The starting design was a 64-residue minibinder that lay against an archaeal protein containing a transcription factor CBF/NF-Y/archaeal histone domain.

Target sequence: MAKKKTTKPTSKSASKKAKEKVSSPEFIAKAPIRRLMRNHGADLVAENAVLGLINYLEEWGAKVTKNAMDIVKKEKRKRISAADIKAGASM

Starting design: SESAAEILIAILEEVKATNLEGGVNTDQVGVEVVKKKYPDNPDLIEIAKGFSKVIKKALKKQAS

Co-folded model of the target and the binder:
């Protein structure tokens, strides 16, 4: 198993498979997320941490949007307000 | 994560009048808000483009 003597023996393959395990990375780009994390004081940012944050943000954004739409529909309104978004995010 | 939440809220507020009625939209709805607030940060603009696509997909799912 000479391929395992390095710390990065599957980096190329694992990165592709990790991306496939993480849903929908094409929506939010990795590079700007990594730079944003550095701006908040994270000096070293692993690839899987970036993918995890992207997945969280995409799921959270979709959930908040759905919750806000449900509130608007329940109250028989046509427009989402800032209050609806805040209520949806608090669910 | 808190900065990302503020960006998402700003994008959702910009989308509110555009997508609920099924009007014409671009994937860049809400991107203009981020460009206005953070004109020197292309990284935030790219993130906003991604969030706009997430929001569009969620709205399309609710419309069906």
């Amino acid at each position: 198993m000479a391929k395992k003597k390095t710390t990065k023996p599957t980096s190329k393959s694992a990165s592709k498979k990790a991306k496939e395990k993480v849903s929908s990375p094409e929506f939010i780009a990795k590079a700007p997320i990594r730079r944003l994390m550095r701006n908040h004081g994270a000096d070293l940012v692993a690839e899987n941490a970036v993918l995890g944050l992207i997945n969280y943000l995409e799921e959270w954004g979709a959930k908040v949007t759905k919750n806000a739409m449900d509130i608007v529909k329940k109250e028989k309104r046509k427009r989402i307000s800032a209050a609806d978004i805040k209520a949806g995010a608090s669910m | 994560s808190e900065s990302a939440a503020e960006i998402l809220i700003a994008i959702l507020e910009e989308v509110k009048a555009t997508n609920l009625e099924g009007g014409v939209n671009t994937d860049q709805v809400g991107v203009e808000v981020v460009k206005k607030k953070y004109p020197d940060n292309p990284d935030l603009i790219e993130i906003a483009k991604g969030f706009s696509k997430v929001i569009k997909k969620a709205l399309k799912k609710q419309a069906s």

All structures and binding effects described here were computed, not measured.

The binder's third helix supplied most of the interface. D43 formed a salt bridge with target R35, while I47, F51, V54, A58 and L59 laid a nonpolar stripe from target P32 and I28 across to T65 and M69. From the first helix, L8, L12 and L20 reached target W60, I85 and M69, respectively. Each mutant was made from the best design so far, the incumbent.

## Mutant 1

Versus the starting design, the mutant with L to F at position 8, L to R at 12 and F to E at 51 was predicted to bind worse. It had no reliable pose. L12 had rested on target I85, and F51 on target I28 and L57, so charges may have been unwelcome among these nonpolar neighbours.

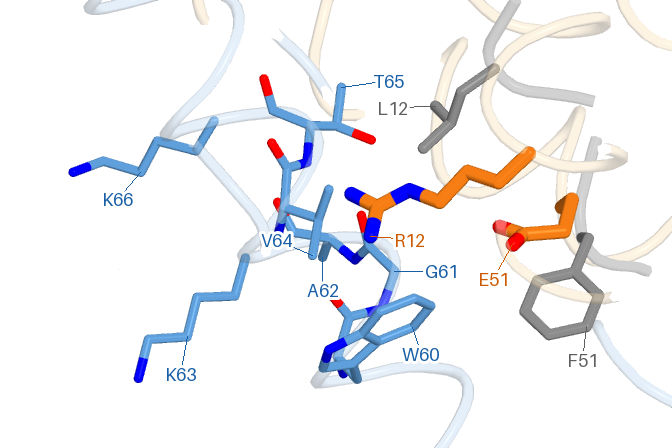
Replacements R12 and E51 overlaid on the earlier pose near target W60 to K66, with old side chains gray, new ones orange and target residues blue. Dashes in these pictures mark polar contacts in a single prediction; the text goes by what most predictions agree on, which may be fewer bonds.

## Mutant 2

With L to F at position 8 and I to R at 47, the modelled interaction lost strength against the incumbent. The mutant could not be placed with confidence. Arginine plausibly suited target P32, I33 and L36 less well than isoleucine had, although its effect could not be separated from that of F8.

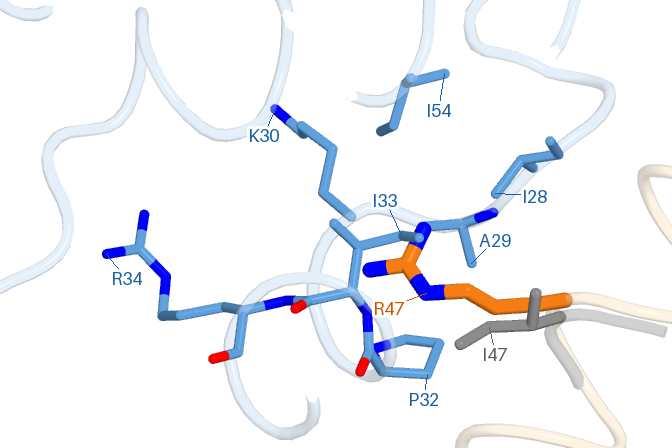
I to R at position 47, overlaid on the earlier pose near target P32 and I33.

## Mutant 3

With F to P at position 51, I to L at 55 and L to A at 59, the binder appeared in the prediction to hold the target less tightly. Its pose was uncertain. Proline may have disturbed the third helix, and alanine offered less surface than L59 had presented to target T65 and M69.

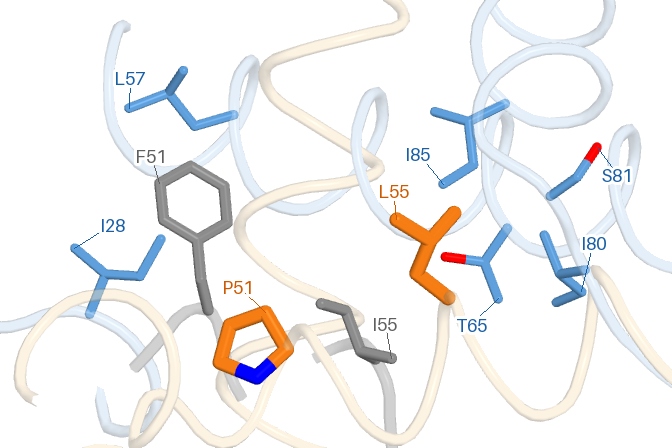
Replacements P51 and L55 overlaid on the earlier pose near target I28, L57 and T65.

## Mutant 4

When K to F at position 16 and Q to N at 62 were introduced, the computed verdict was improvement, and this mutant became the incumbent. K16 had grazed target R79 to S81, and F16 merely brushed target I85. N62 retained target M69, adding contact with K66 and a backbone hydrogen bond to K73. The pose also shifted, bringing binder A4, L8 and I9 against target M37, L36 and Y56, so the gain may have come partly from reseating the first helix.

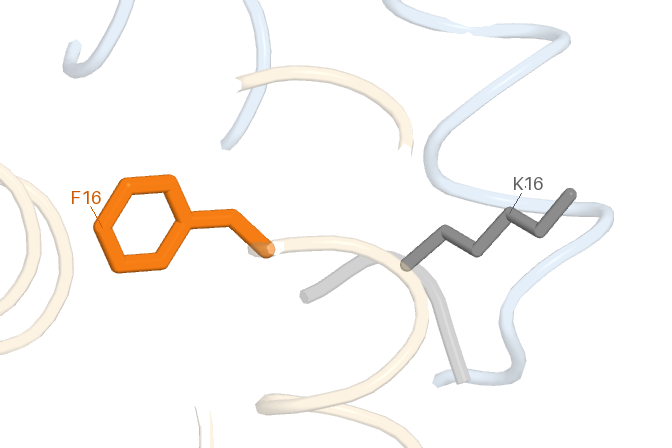
K to F at position 16, with the old binder overlaid on the new pose.

## Mutant 5

With I to R at position 9 and E to D at 46, predicted affinity stayed about where it was, and the incumbent remained. I9 had touched target Y56, L57 and W60. Arginine kept W60 and hydrogen-bonded to Y56, perhaps offsetting the lost packing. D46 met target P32 as glutamate had.

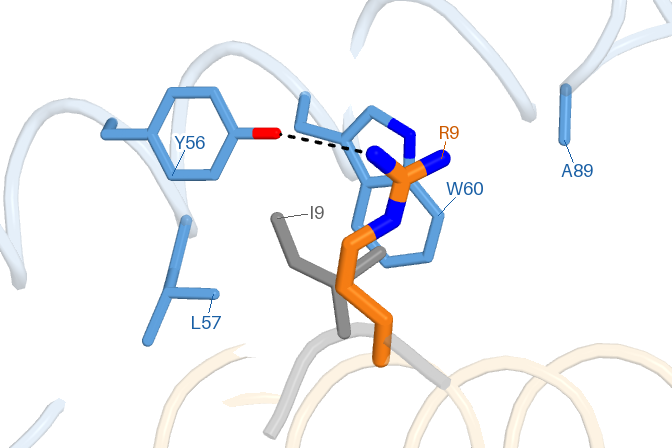
I to R at position 9, beside target Y56, L57 and W60.

## Mutant 6

The predicted grip of the mutant with A to L at position 5, E to M at 13 and I to E at 55 loosened greatly. E13 had lain against target W60, while A5 and I55 had only skimmed the target. No dependable pose emerged to explain the loss.

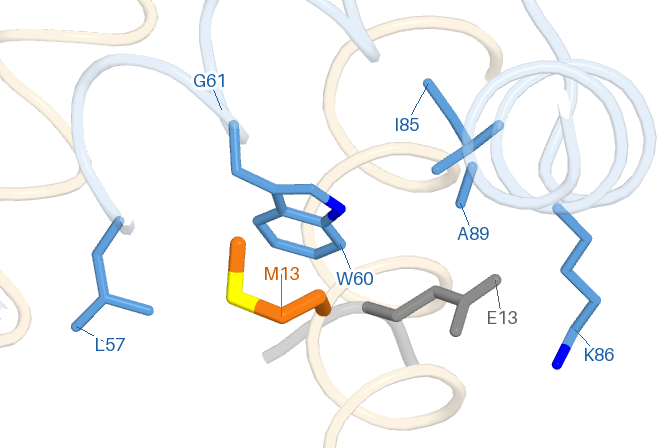
E to M at position 13, overlaid on the earlier pose near target W60.

## Mutant 7

Versus the incumbent, I to N at position 55 with N to W at 62 gave worse predicted binding. N55 lost a faint contact with target T65. W62 kept target M69 but gave up K66 and the backbone hydrogen bond to K73, suggesting that the bulky ring fitted less well than asparagine.

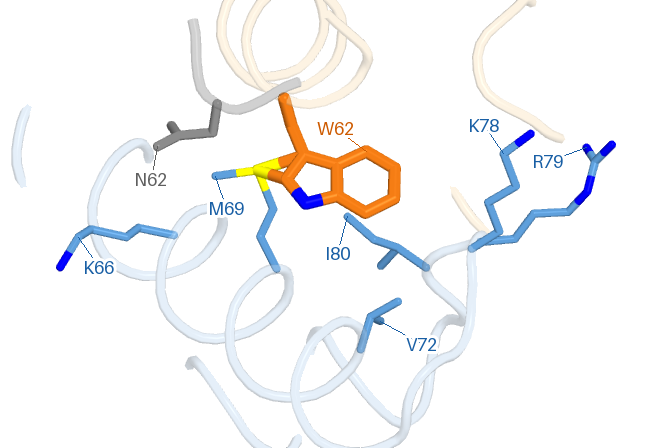
N to W at position 62, beside target K66 and M69.

## Mutant 8

With L to A at position 8, E to K at 13 and N to D at 25, the modelled interaction gained considerable strength, and all three replacements were carried forward. A8 kept target L36 while releasing L57. K13 preserved the contact with target W60 and added packing and a hydrogen bond with Y56, while D25 came just within reach of target K78. Lysine's long hydrocarbon stem and polar tip plausibly suited the aromatic pair, but no replacement was tested alone.

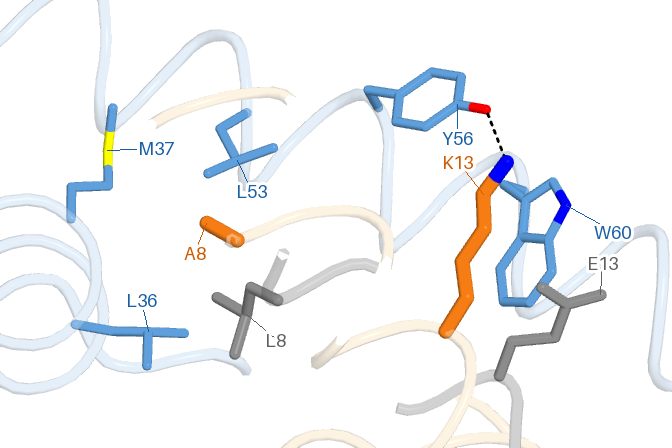
Replacements A8 and K13 near target L36, Y56 and W60, with the old binder overlaid on the new pose.

## Mutant 9

With F to A at position 16, D to E at 27 and I to V at 47, the binder was predicted to attach far less tightly. F16 had by then settled across target W60 and G61, whereas alanine reached only W60. V47 kept target P32 and I33, and binder position 27 made no lasting contact either way, leaving the missing ring as the likeliest cause.

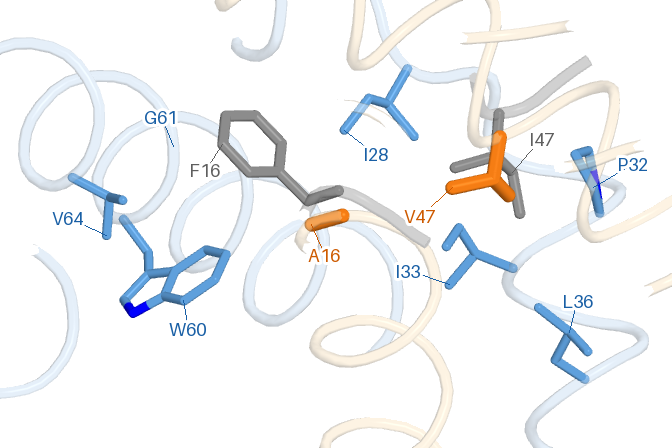
Replacements A16 and V47, with target P32, I33, W60 and G61.

## Mutant 10

For I to K at position 9, L to S at 20 and A to V at 58, the computed verdict was severe impairment. L20 had spanned target T65, I80 and I85, but serine held only I80. K9 traded target L53 for W60 and a hydrogen bond to Y56, V58 lost target K66, and the pose shifted. Reduced nonpolar coverage probably contributed.

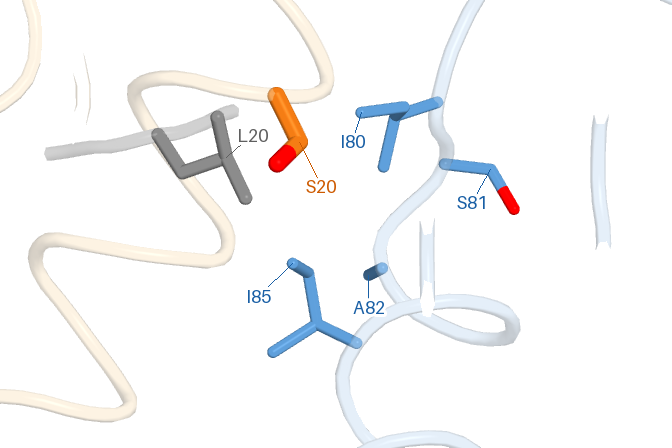
L to S at position 20 near target I80 and I85, with the old binder overlaid on the new pose.

## Mutant 11

With K to I at position 13, D to Q at 25, G to F at 50 and K to W at 53, predicted affinity fell sharply. No trustworthy pose was found. Isoleucine could not reproduce lysine's hydrogen bond to target Y56, and the new rings may have crowded target F27 and I28.

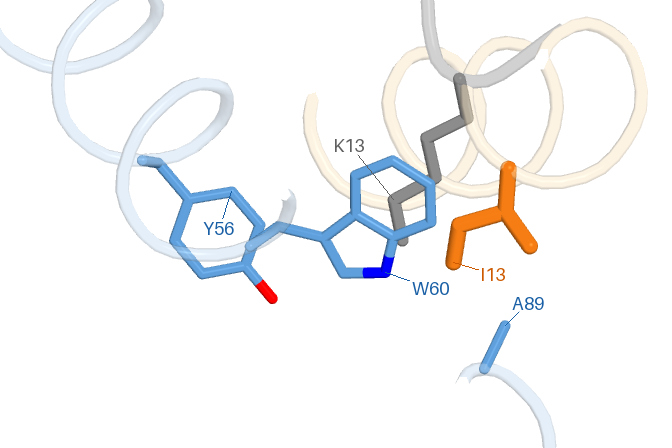
K to I at position 13, with target Y56 and W60.

## Mutant 12

The predicted grip tightened with I to Q at position 7, V to Q at 24, I to V at 47 and F to M at 51, making this mutant the incumbent. Q7, V47 and M51 kept their predecessors' target partners: H40, the P32 and I33 pair, and I28, respectively. In the binder's loop, V24 had simply leaned on target I80, whereas Q24 also hydrogen-bonded to its backbone and touched R79. Binder E21 gained a backbone hydrogen bond to R79 as well. These bonds offered a plausible, though not isolated, explanation.

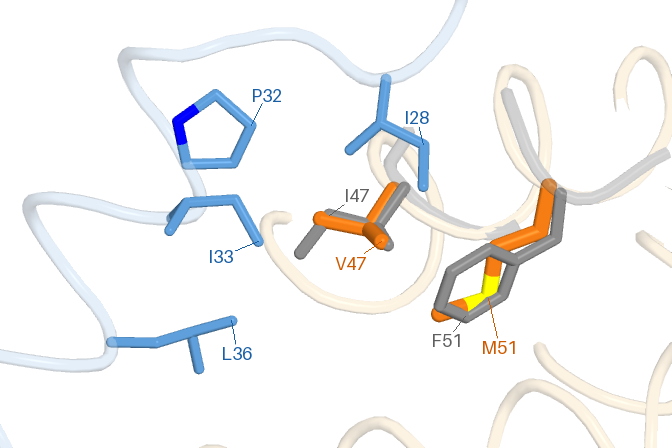
Replacements V47 and M51, beside target I28, P32 and I33.

## Mutant 13

Versus the incumbent, the mutant with S to D at position 1, L to Y at 12, E to G at 46 and I to V at 55 was predicted to bind far worse. L12 had nestled among target I33, L36 and L57. Tyrosine instead met I28, L57 and W60, perhaps being too large for the original niche. G46 scarcely reached target P32, and binder M51 and E21 lost their holds on target I28 and R79.

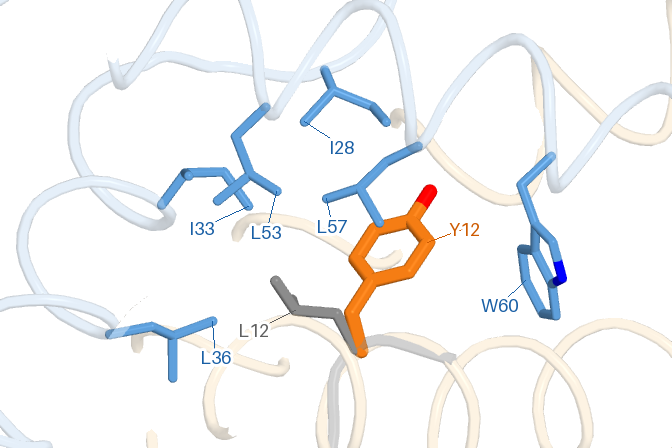
L to Y at position 12, among target I28, I33, L36, L57 and W60.

## Mutant 14

With I to A at position 9, I to L at 11 and K to E at 60, the modelled interaction roughly kept its strength, and the incumbent stood. Contacts from positions 9 and 11 to target L53 and H40 became marginal, suggesting that they mattered little, and binder position 60 remained off the interface. The bond from E21 to target R79 also disappeared without evident cost.

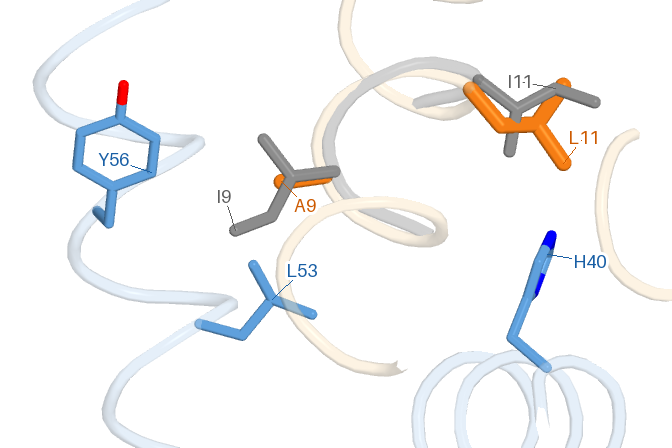
Replacements A9 and L11, beside target H40, L53 and Y56.

## Mutant 15

With F to I at position 16, E to R at 21, D to G at 43 and V to E at 47, the modelled binder appeared to hold much less tightly. Its placement was unresolved. Possible causes included losing the ring on target W60, removing the salt bridge to target R35 and bringing a charge to target P32 and I33.

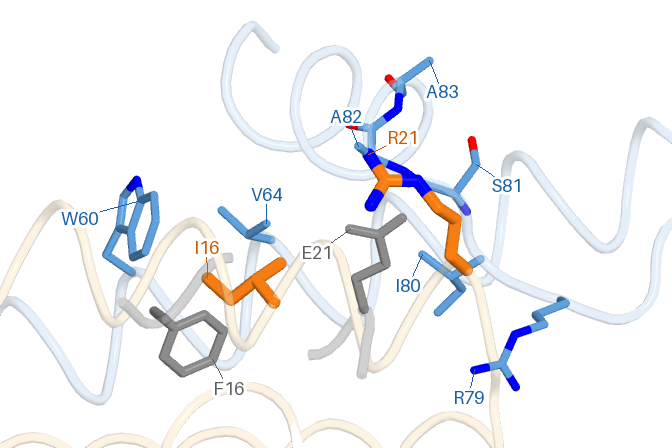
Replacements I16 and R21 overlaid on the earlier pose near target W60, R79 and A82.

## Mutant 16

When L to F at position 12, E to M at 21 and E to K at 46 were introduced, the predicted verdict was impairment. Like tyrosine, F12 kept target L57 but lost I33 and L36, again suggesting a poor fit for rings. M21 exchanged the bond to target R79 for packing on S81 and I85. K46 still touched target P32 but placed a positive charge near R35.

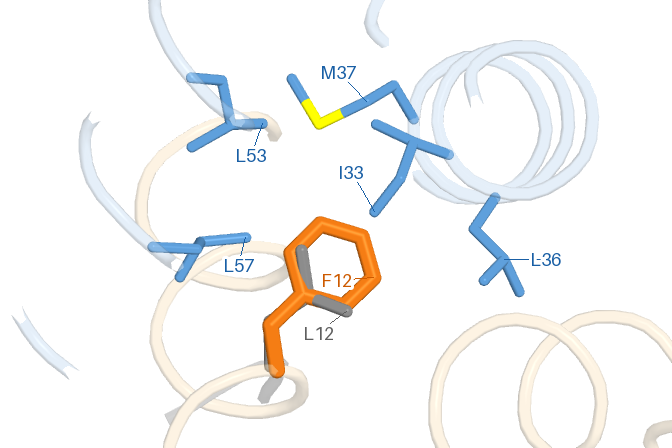
L to F at position 12, among target I33, L36 and L57.

## Mutant 17

With E to K at position 2, G to A at 23 and S to A at 52, computed affinity fell steeply. None of these positions had steadily touched the target, and afterwards only A23 grazed it, at A82. Binder L20 lost target T65, and E21 lost target R79 and A82. Glycine may have allowed a useful turn at the end of the first helix, but direct contacts did not explain the loss.

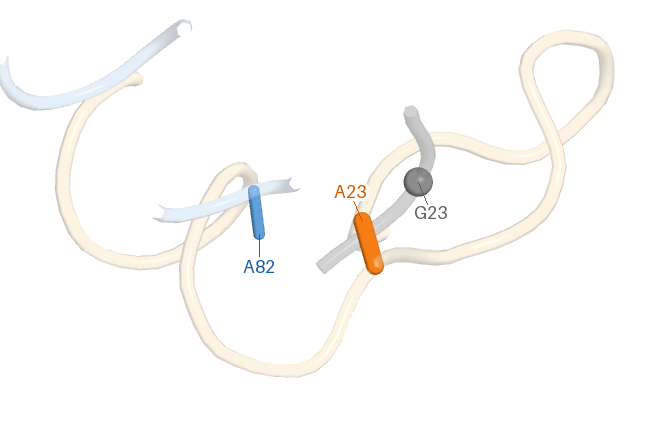
G to A at position 23 near target A82, with the old binder overlaid on the new pose.

## Mutant 18

The modelled grip of the mutant with A to G at position 4, L to A at 12 and Q to V at 24 loosened. G4 only skimmed target H40 to A42, where alanine had sat closely, and A12 retained just target L57. V24 lost the hydrogen bond to target I80, and a salt bridge from binder D25 to target R79 vanished. Any of these losses could have contributed.

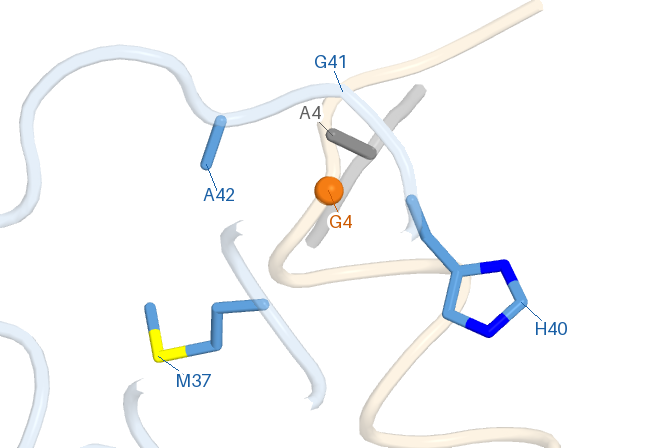
A to G at position 4, beside target M37, H40, G41 and A42.

## The final design

Mutant 12 was the best overall, with a confidently modelled interface and far better predicted binding than the start. It carried the replacements Q7, A8, K13, F16, Q24, D25, V47, M51 and N62.

Final sequence: SESAAEQAIAILKEVFATNLEGGQDTDQVGVEVVKKKYPDNPDLIEVAKGMSKVIKKALKKNAS

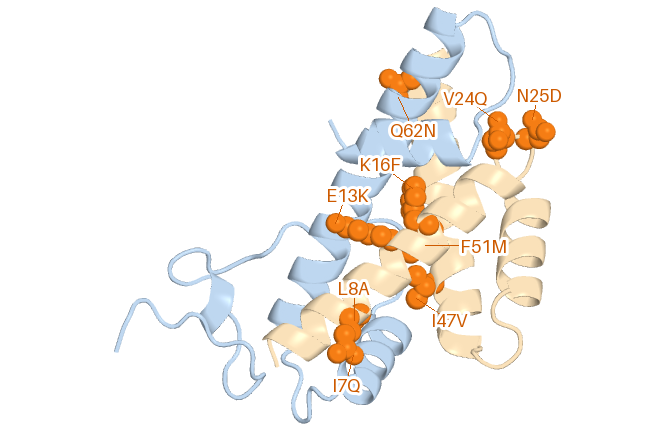
The final complex, with the target pale blue, the binder pale orange and side chains differing from the start as orange spheres.

Because replacements always came in groups, preferences at single positions remained inferences. On the binder's first helix, the predictions favored leucine at 12 for target I33, L36 and L57, lysine at 13 for target Y56, an aromatic ring at 16 over target W60 and G61, and leucine at 20 against target T65 and I85. Alanine served at 4 and 8, while 9 and 11 tolerated some change. In the loop, they favored polar Q24 and acidic D25, facing the target's I80 backbone and R79.

On the third helix, they favored an acid at 43 opposite target R35, nonpolar side chains at 47, 51, 54, 58 and 59, and a compact amide at 62. They disfavored designs that put charges at 47 or 51, rings at 12, proline within the third helix or positive charge near target R35, as well as those that trimmed the side chains at 12, 16 or 20 or gave up glycine at 23.